# Designing a Minibinder for Gamma-glutamylcyclotransferase: A Worked Example

The target is gamma-glutamylcyclotransferase, and the binder is a small protein of 68 residues.

Target sequence: MNRERIIKRRVKFSRREHAILEGWRLEFNKVASGKPKEGYANIVREKKGVVEGIIYEIQKTDLKRLDEHEGHLCHYRRMPVRVRLDSGEEVEATTYVAQPWQTSSGLKPSRGYLGHLLEGRDLLPPEYSQWLKRTSTVD

Starting binder sequence: MERERAAFYNNFPRNLTREQFEEMAEYFEREIEEAERNGDYDSYAAAAFALLSLEIHWEVQQEREEEQ

The structures described here are computed models, and every statement about better or worse binding likewise rests on calculation, not on laboratory measurement.

## Round 1: phenylalanine in place of Tyr27

The first edit put phenylalanine in place of Tyr27, on the binder's first helix. Tyr27 lay against the target's Gly112, Tyr113 and His116, and its side chain hydrogen-bonded to the backbone of the target's Tyr113.

The predicted status of this edit was affinity retained from the current lead, which remained the starting design. Phe27 kept all three packing contacts and lost only the hydrogen bond. The likely reason is that the aromatic ring, which both residues share, supplied most of what this position offered.

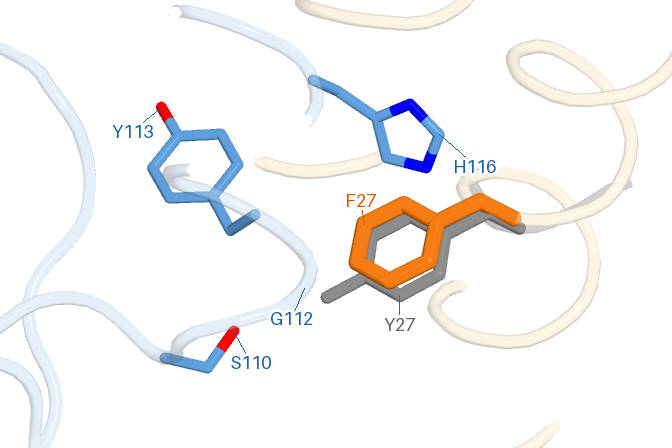
Phenylalanine in place of the binder's Tyr27, with the old side chain in gray, the new one in orange, and the target's Ser110, Gly112, Tyr113 and His116 in blue. In every panel, a dashed line is a polar contact in that particular model; the text goes by what most predictions agree on, which may be fewer bonds.

## Round 2: threonine in place of Tyr9

Tyr9 sat on the binder's edge strand. Its ring packed among the target's Leu26, Ala41, Asn42 and Ile43, and its side chain hydrogen-bonded to the backbone of the target's Tyr96. The edit put threonine in its place.

Threonine at position 9 was predicted to make a poorer binder than the current lead, so the starting design was kept. No dependable structure came with the variant, so its new contacts cannot be described. Threonine is much smaller and has no ring, and it probably could not fill the space that tyrosine had occupied.

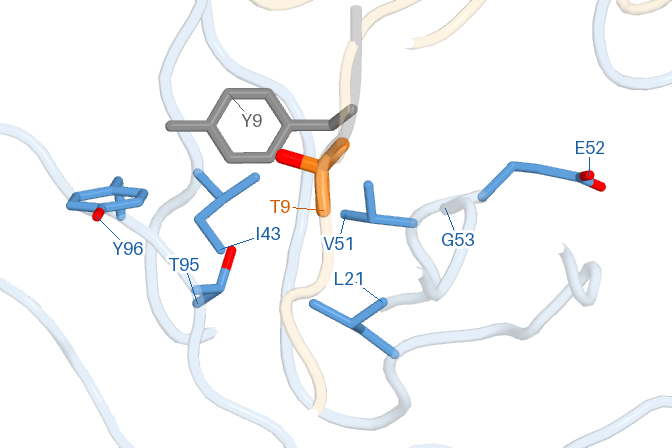
Threonine in place of the binder's Tyr9, near the target's Ile43, Val51, Glu52, Thr95 and Tyr96.

## Round 3: arginine in place of Ile56

Ile56, on the binder's second helix, packed against the target's Tyr56, Ile58 and Asp62. The edit exchanged this compact, greasy side chain for the long, positively charged one of arginine.

Seemingly, the variant's predicted affinity was far lower than that of the current lead, and the starting design stayed in place. The model gave no reliable placement for Arg56. Although the target's Asp62 offered a negative charge nearby, a side chain this long and charged was probably hard to accommodate beside Tyr56 and Ile58.

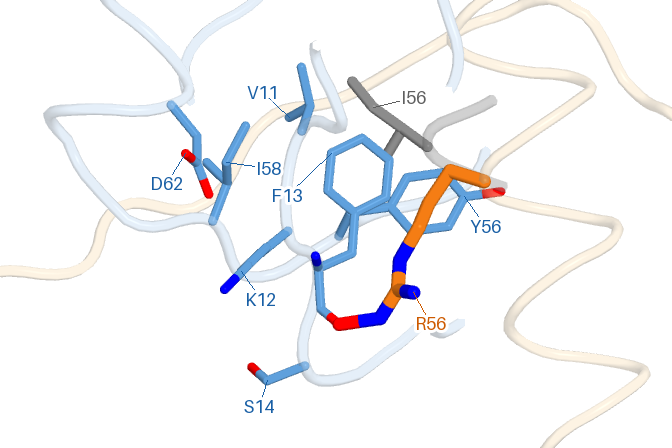
Arginine in place of the binder's Ile56, near the target's Phe13, Tyr56, Ile58 and Asp62.

## Round 4: glycine in place of Ala6

Ala6 belonged to the binder's edge strand. Its backbone paired with the backbone of the target's Tyr56, while its small side chain touched the target's Ile58. The edit replaced it with glycine, removing that side chain.

Predicted binding to the target dropped with glycine at position 6, and the starting design remained the current lead. No trustworthy arrangement was available for the variant. Glycine gives up the contact with Ile58 and is also more flexible than alanine, which may have loosened the strand.

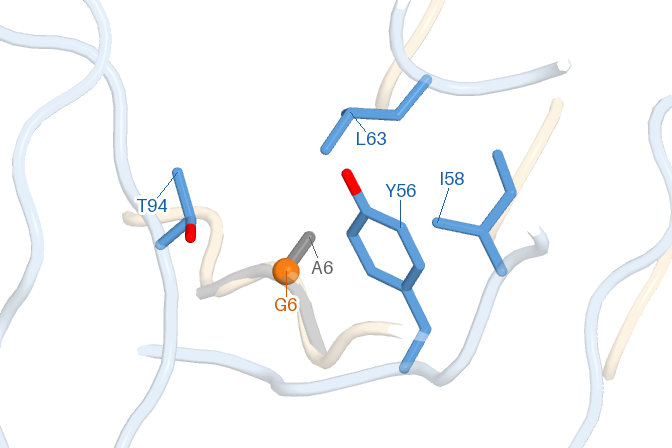
Glycine in place of the binder's Ala6, near the target's Tyr56, Ile58, Leu63 and Thr94.

## Round 5: histidine in place of Arg3

Arg3, at the start of the binder's strand, packed on the target's Ile58 and Gln59, and its side chain hydrogen-bonded to the backbone of the target's Glu57. It also lay close to the target's Arg15, a neighbor of like charge. The edit put histidine here.

With histidine at position 3, the binder was predicted to hold the target about as firmly as before, and the current lead did not change. His3 still packed on Ile58 and Gln59 but no longer made the hydrogen bond. Relief from the neighboring positive charge may have offset that loss.

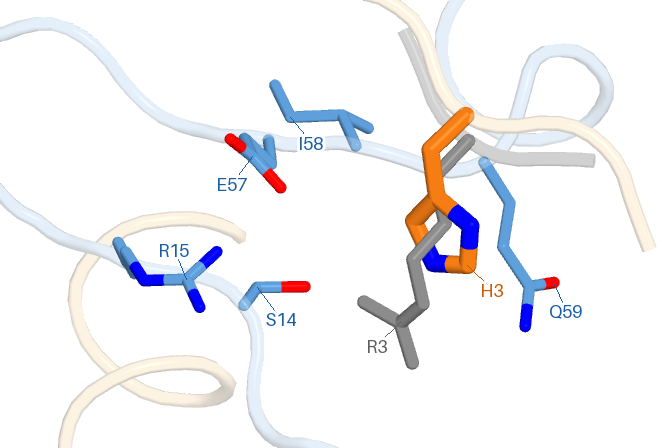
Histidine in place of the binder's Arg3, near the target's Ser14, Arg15, Glu57, Ile58 and Gln59.

## Round 6: glutamate in place of Tyr41

Tyr41 stood at the rim of the interface, on the binder's second helix, where it made only slight contact with the target's His75. The edit replaced this large aromatic residue with negatively charged glutamate.

The binder carrying Glu41 was predicted to match the current lead in binding the target, and the starting design was retained. Glu41 made the same marginal contact with His75. A position that touches the target so lightly probably has little influence, even when its chemistry changes this much.

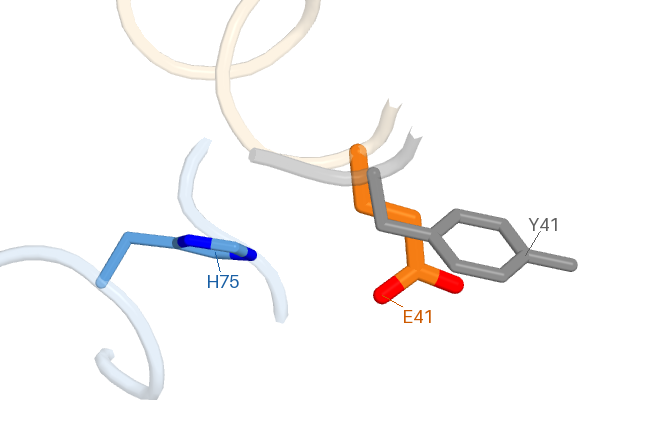
Glutamate in place of the binder's Tyr41, near the target's His75.

## Round 7: leucine in place of Tyr27

This round returned to Tyr27, still packed on the target's Gly112, Tyr113 and His116 and hydrogen-bonded to the backbone of Tyr113. The edit was leucine, which is greasy but not aromatic.

The predicted status of this edit was affinity diminished versus the current lead, so the starting design carried on. No dependable structure showed where Leu27 would sit. Phenylalanine had been tolerated here without the hydrogen bond, so the likelier cause is the missing aromatic ring.

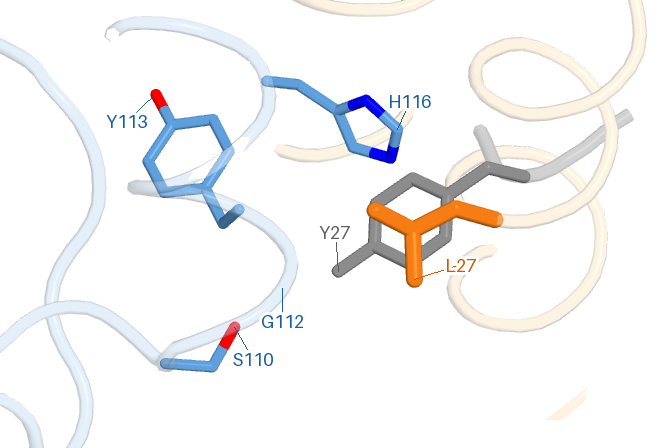
Leucine in place of the binder's Tyr27, near the target's Ser110, Gly112, Tyr113 and His116.

## Round 8: aspartate in place of Glu2

Glu2, near the binder's beginning, engaged a single target residue, Lys60, in three ways: a backbone-to-backbone hydrogen bond, packing, and a salt bridge. The edit to aspartate kept the negative charge but shortened the side chain.

Aspartate at position 2 was predicted to make a poorer binder than the current lead, and the starting design was kept. The variant's contacts could not be read with confidence. The shorter side chain probably reached Lys60 less well, even with its charge intact.

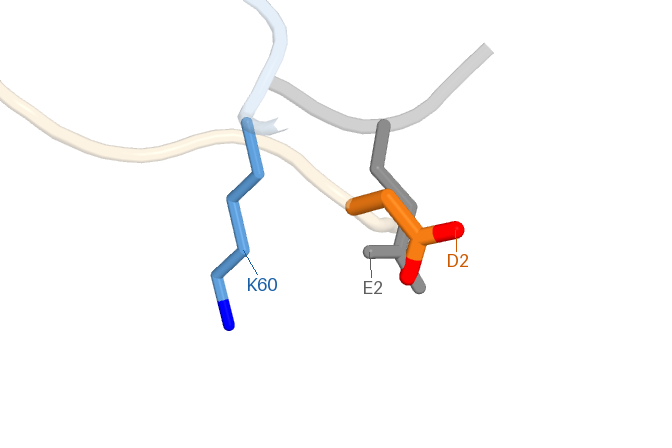
Aspartate in place of the binder's Glu2, near the target's Lys60.

## Round 9: lysine in place of Ala7, leucine in place of Ile56

Two edits were made together. Ala7, on the strand, formed backbone hydrogen bonds with the target's Thr94 and Thr95, and it became lysine. Ile56, which packed on the target's Tyr56, Ile58 and Asp62, became leucine.

Seemingly, the double variant's predicted affinity was far lower than that of the current lead, still the starting design. Neither new residue had a reliable modelled position. Because the edits came as a pair, the loss cannot be assigned to one of them, and the contacts offer no explanation.

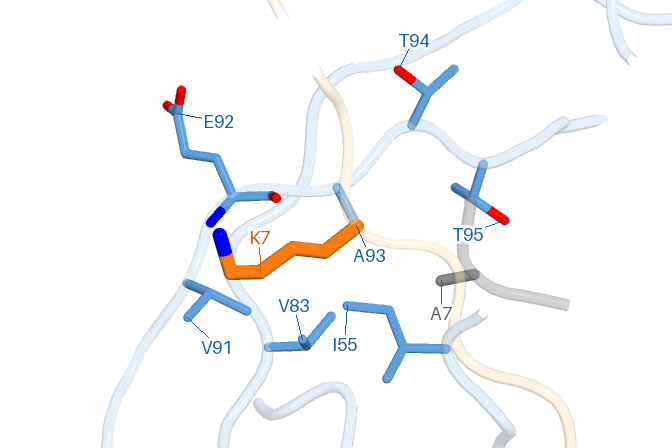
Lysine in place of the binder's Ala7, with the variant laid onto the earlier design's pose, near the target's Ile55, Val91, Ala93, Thr94 and Thr95.

## Round 10: arginine in place of Ala6

Ala6 was edited again, this time to arginine. The alanine still paired through its backbone with the target's Tyr56 and touched the target's Ile58.

Predicted binding fell sharply with arginine at position 6, and the starting design stayed the current lead. No credible structure was obtained for the variant. A long, charged side chain was probably a poor match for the space beside Ile58.

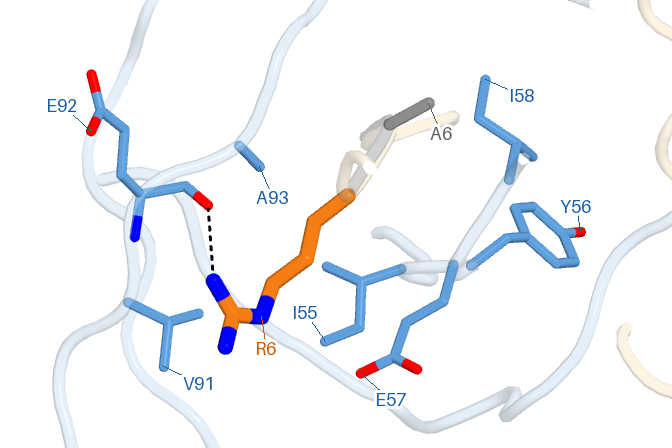
Arginine in place of the binder's Ala6, near the target's Ile55, Tyr56, Ile58, Val91 and Ala93.

## Round 11: glycine in place of Ile56

Ile56 still packed on the target's Tyr56, Ile58 and Asp62. The edit put glycine there, leaving no side chain at all.

With glycine at position 56, the binder was predicted to hold the target more firmly, and this variant became the current lead. The whole binder shifted on the target. The backbone of Gly56 now hydrogen-bonded to the target's Tyr56, the binder's Arg3 formed a salt bridge with the target's Glu57, and the binder's Phe8 and Phe12 reached the target's Phe13 and Leu117. Some contacts were lost, including Tyr9 with the target's Ala41. Removing the bulk at position 56 probably allowed the new fit.

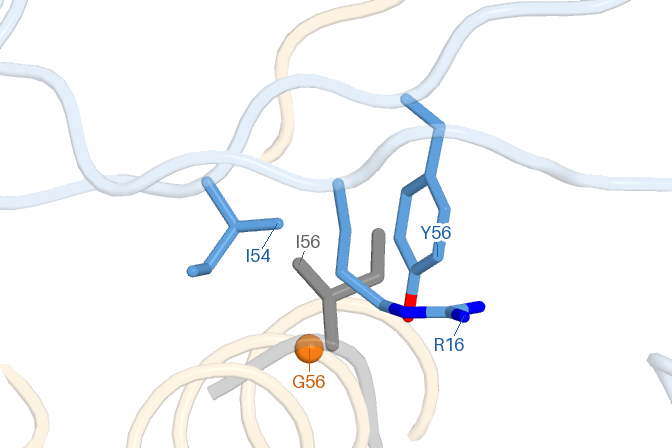
Glycine in place of the binder's Ile56, with the old binder laid onto the new pose, near the target's Arg16, Ile54 and Tyr56.

## Round 12: arginine in place of Glu4, tyrosine in place of Phe8

Both edits fell on the binder's strand. In the current lead, Glu4 paired through its backbone with the target's Ile58, hydrogen-bonded to Thr94, and packed on and formed a salt bridge with Lys60. Phe8 packed among the target's Phe13, Tyr56, Leu66 and Tyr96, and its backbone paired with Ile54. Glu4 became arginine and Phe8 became tyrosine.

The binder carrying both edits was predicted to fall far short of the current lead, so the Gly56 design was kept. Neither new side chain could be placed reliably. Arginine would set a positive charge near Lys60, a plausible source of trouble, but the effects of the two edits were not separated.

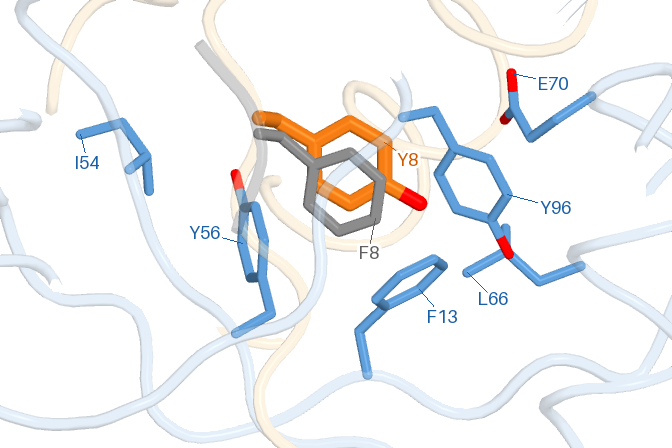
Tyrosine in place of the binder's Phe8, near the target's Phe13, Ile54, Tyr56, Leu66 and Tyr96.

## Round 13: aspartate in place of Ser43

Ser43, on the binder's second helix, hydrogen-bonded to the target's Tyr40. The edit to aspartate introduced a negative charge.

The predicted status of this edit was affinity retained from the current lead, and the Gly56 design remained in place. Asp43 kept the bond to Tyr40 and added a salt bridge with the target's Lys35. Elsewhere, the binder's Glu4 lost its salt bridge with Lys60, and Phe8 and Tyr44 lost contact with the target's Phe13 and Ile7. These losses may have cancelled the gain.

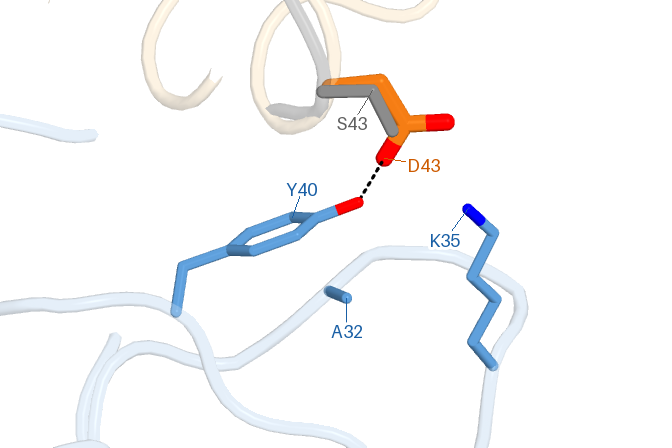
Aspartate in place of the binder's Ser43, near the target's Ala32, Lys35 and Tyr40.

## Round 14: valine in place of Ala6, histidine in place of Ala46

Two alanines were edited together. Ala6 paired through its backbone with the target's Tyr56, its side chain having lost touch with Ile58 in the shifted pose. Ala46, on the second helix, packed on the target's Tyr40. They became valine and histidine.

The pair was predicted to make a better binder than the current lead, and it was carried forward alongside Gly56. Val6 kept the backbone pairing and packed on the target's Tyr56, Ile58 and Leu66, while His46 touched Tyr40 and Tyr113. Both filled more space than alanine, a likely source of the gain, though their shares are unknown.

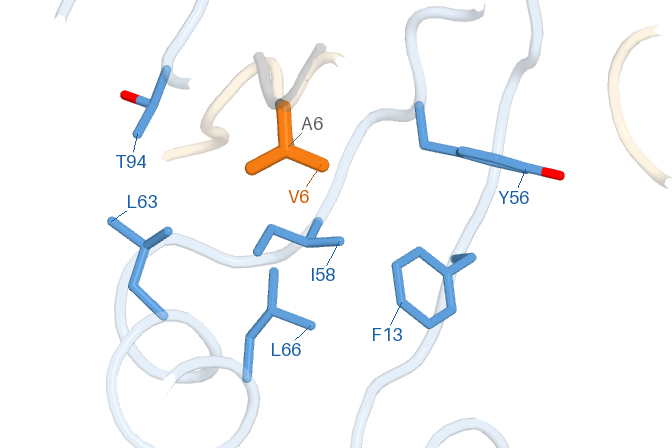
Valine in place of the binder's Ala6, near the target's Phe13, Tyr56, Ile58, Leu63, Leu66 and Thr94.

## Round 15: methionine in place of Phe49

Phe49, on the binder's second helix, packed on the target's Glu70 and Tyr96. The edit put methionine there, which is also greasy but flexible and not aromatic.

Seemingly, the variant's predicted affinity was higher than that of the current lead, and it took over that place. Met49 stayed on Glu70 but exchanged Tyr96 for the target's Tyr76. On the first helix, the binder's Glu23 gained a hydrogen bond to the target's His116 and Met24 reached Leu117, while Tyr27 lost its packing on Tyr113 and His116. Methionine's flexibility may have helped it settle against Tyr76.

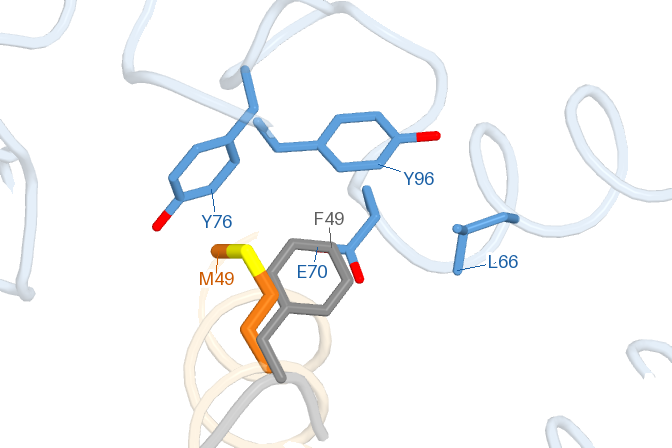
Methionine in place of the binder's Phe49, near the target's Leu66, Glu70, Tyr76 and Tyr96.

## Round 16: isoleucine in place of Val6, alanine in place of Gly56

This round edited two positions changed earlier. Val6 paired with the backbone of the target's Tyr56 and packed on Tyr56, Ile58 and Leu66; it became isoleucine. Gly56, whose backbone hydrogen-bonded to Tyr56, became alanine.

Predicted binding dropped severely, and the Met49 design stayed the current lead. The binder shifted again. Ile6 kept its backbone pairing and packed on Ile58, Leu66 and Thr94, while Ala56 touched the target's Phe13 and Tyr56 but lost the hydrogen bond. The binder's Asn10 also lost its backbone pairing with the target's Glu52. Added bulk at the two sites may have disturbed the fit, but neither edit was tested alone.

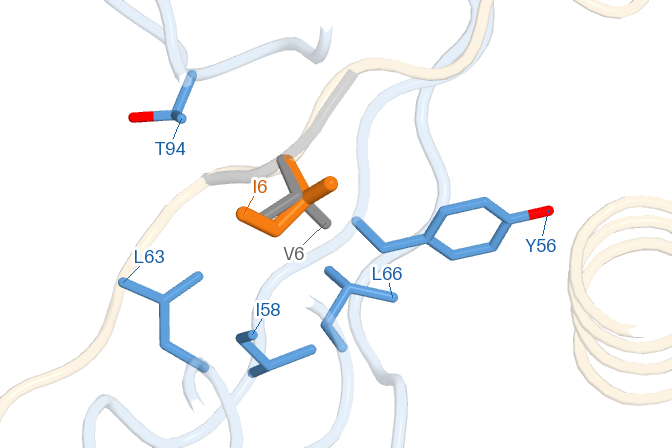
Isoleucine in place of the binder's Val6, near the target's Tyr56, Ile58, Leu63, Leu66 and Thr94.

## Round 17: proline in place of Phe28, tyrosine in place of Glu55

Phe28, on the binder's first helix, packed on the target's Tyr113. Glu55, on the second, formed salt bridges with the target's Arg5 and Lys8. They became proline and tyrosine.

With both edits, the binder was predicted to hold the target less firmly, and the current lead was unchanged. Pro28 touched the target's His116 instead of Tyr113. Tyr55 packed on the target's Arg3 and Ile7 and hydrogen-bonded to the backbone of Arg3, but both salt bridges were gone. Their loss is a plausible cause, though the proline may have contributed as well.

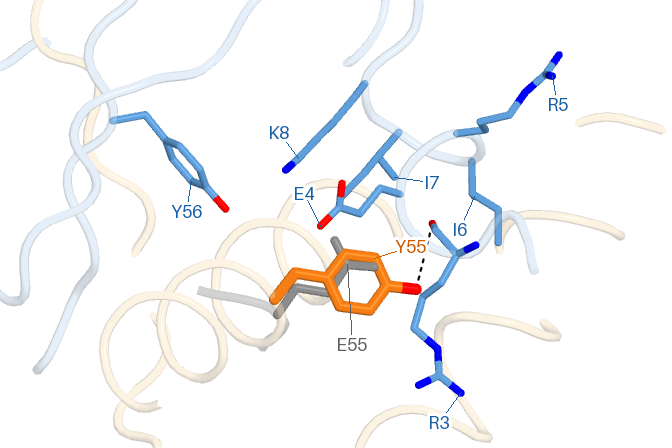
Tyrosine in place of the binder's Glu55, near the target's Arg3, Arg5, Ile7 and Lys8.

## The final design

The best design overall was the one from Round 15, carrying Val6, His46, Met49 and Gly56. It was predicted to bind far better than the starting design.

Final binder sequence: MERERVAFYNNFPRNLTREQFEEMAEYFEREIEEAERNGDYDSYAHAAMALLSLEGHWEVQQEREEEQ

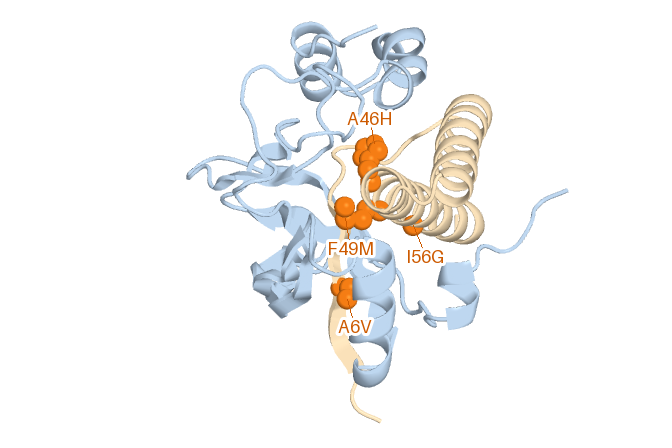
The whole final complex, with the target in pale blue, the binder in pale orange, and the side chains that differ from the start as orange spheres.

## What this target wants from a binder

The predictions favored a binder strand that pairs with the target's backbone at Ile54, Tyr56, Ile58 and Thr94. Within it, position 6 called for a modest greasy side chain: glycine and arginine both fared worse than alanine, and valine was part of an improvement. Isoleucine remains uncertain, since it was tried only alongside another edit. Position 9 favored tyrosine over threonine beside the target's Leu26, Asn42 and Ile43.

On the helices, position 27 favored an aromatic ring, with or without its hydroxyl. Position 56 favored glycine over isoleucine, and arginine there was strongly disfavored; alanine and leucine were never tested alone. Position 49 suited flexible, greasy methionine, and histidine at 46 came with a gain it shared with Val6.

Charge mattered where it met its opposite. Glutamate at position 2 was preferred to the shorter aspartate opposite the target's Lys60. Keeping glutamate at 4 and 55, near the target's positive residues, is sensible but less certain, because both were changed only in pairs. Positions 3, 41 and 43 tolerated the edits tried, so they seem freer to vary.

What the predictions advise against is long, charged side chains at positions 6 and 56, the loss of aromatic rings at 9 and 27, and the assumption that filling more space always helps: the same interface that gained with valine at 6 also gained when position 56 was emptied.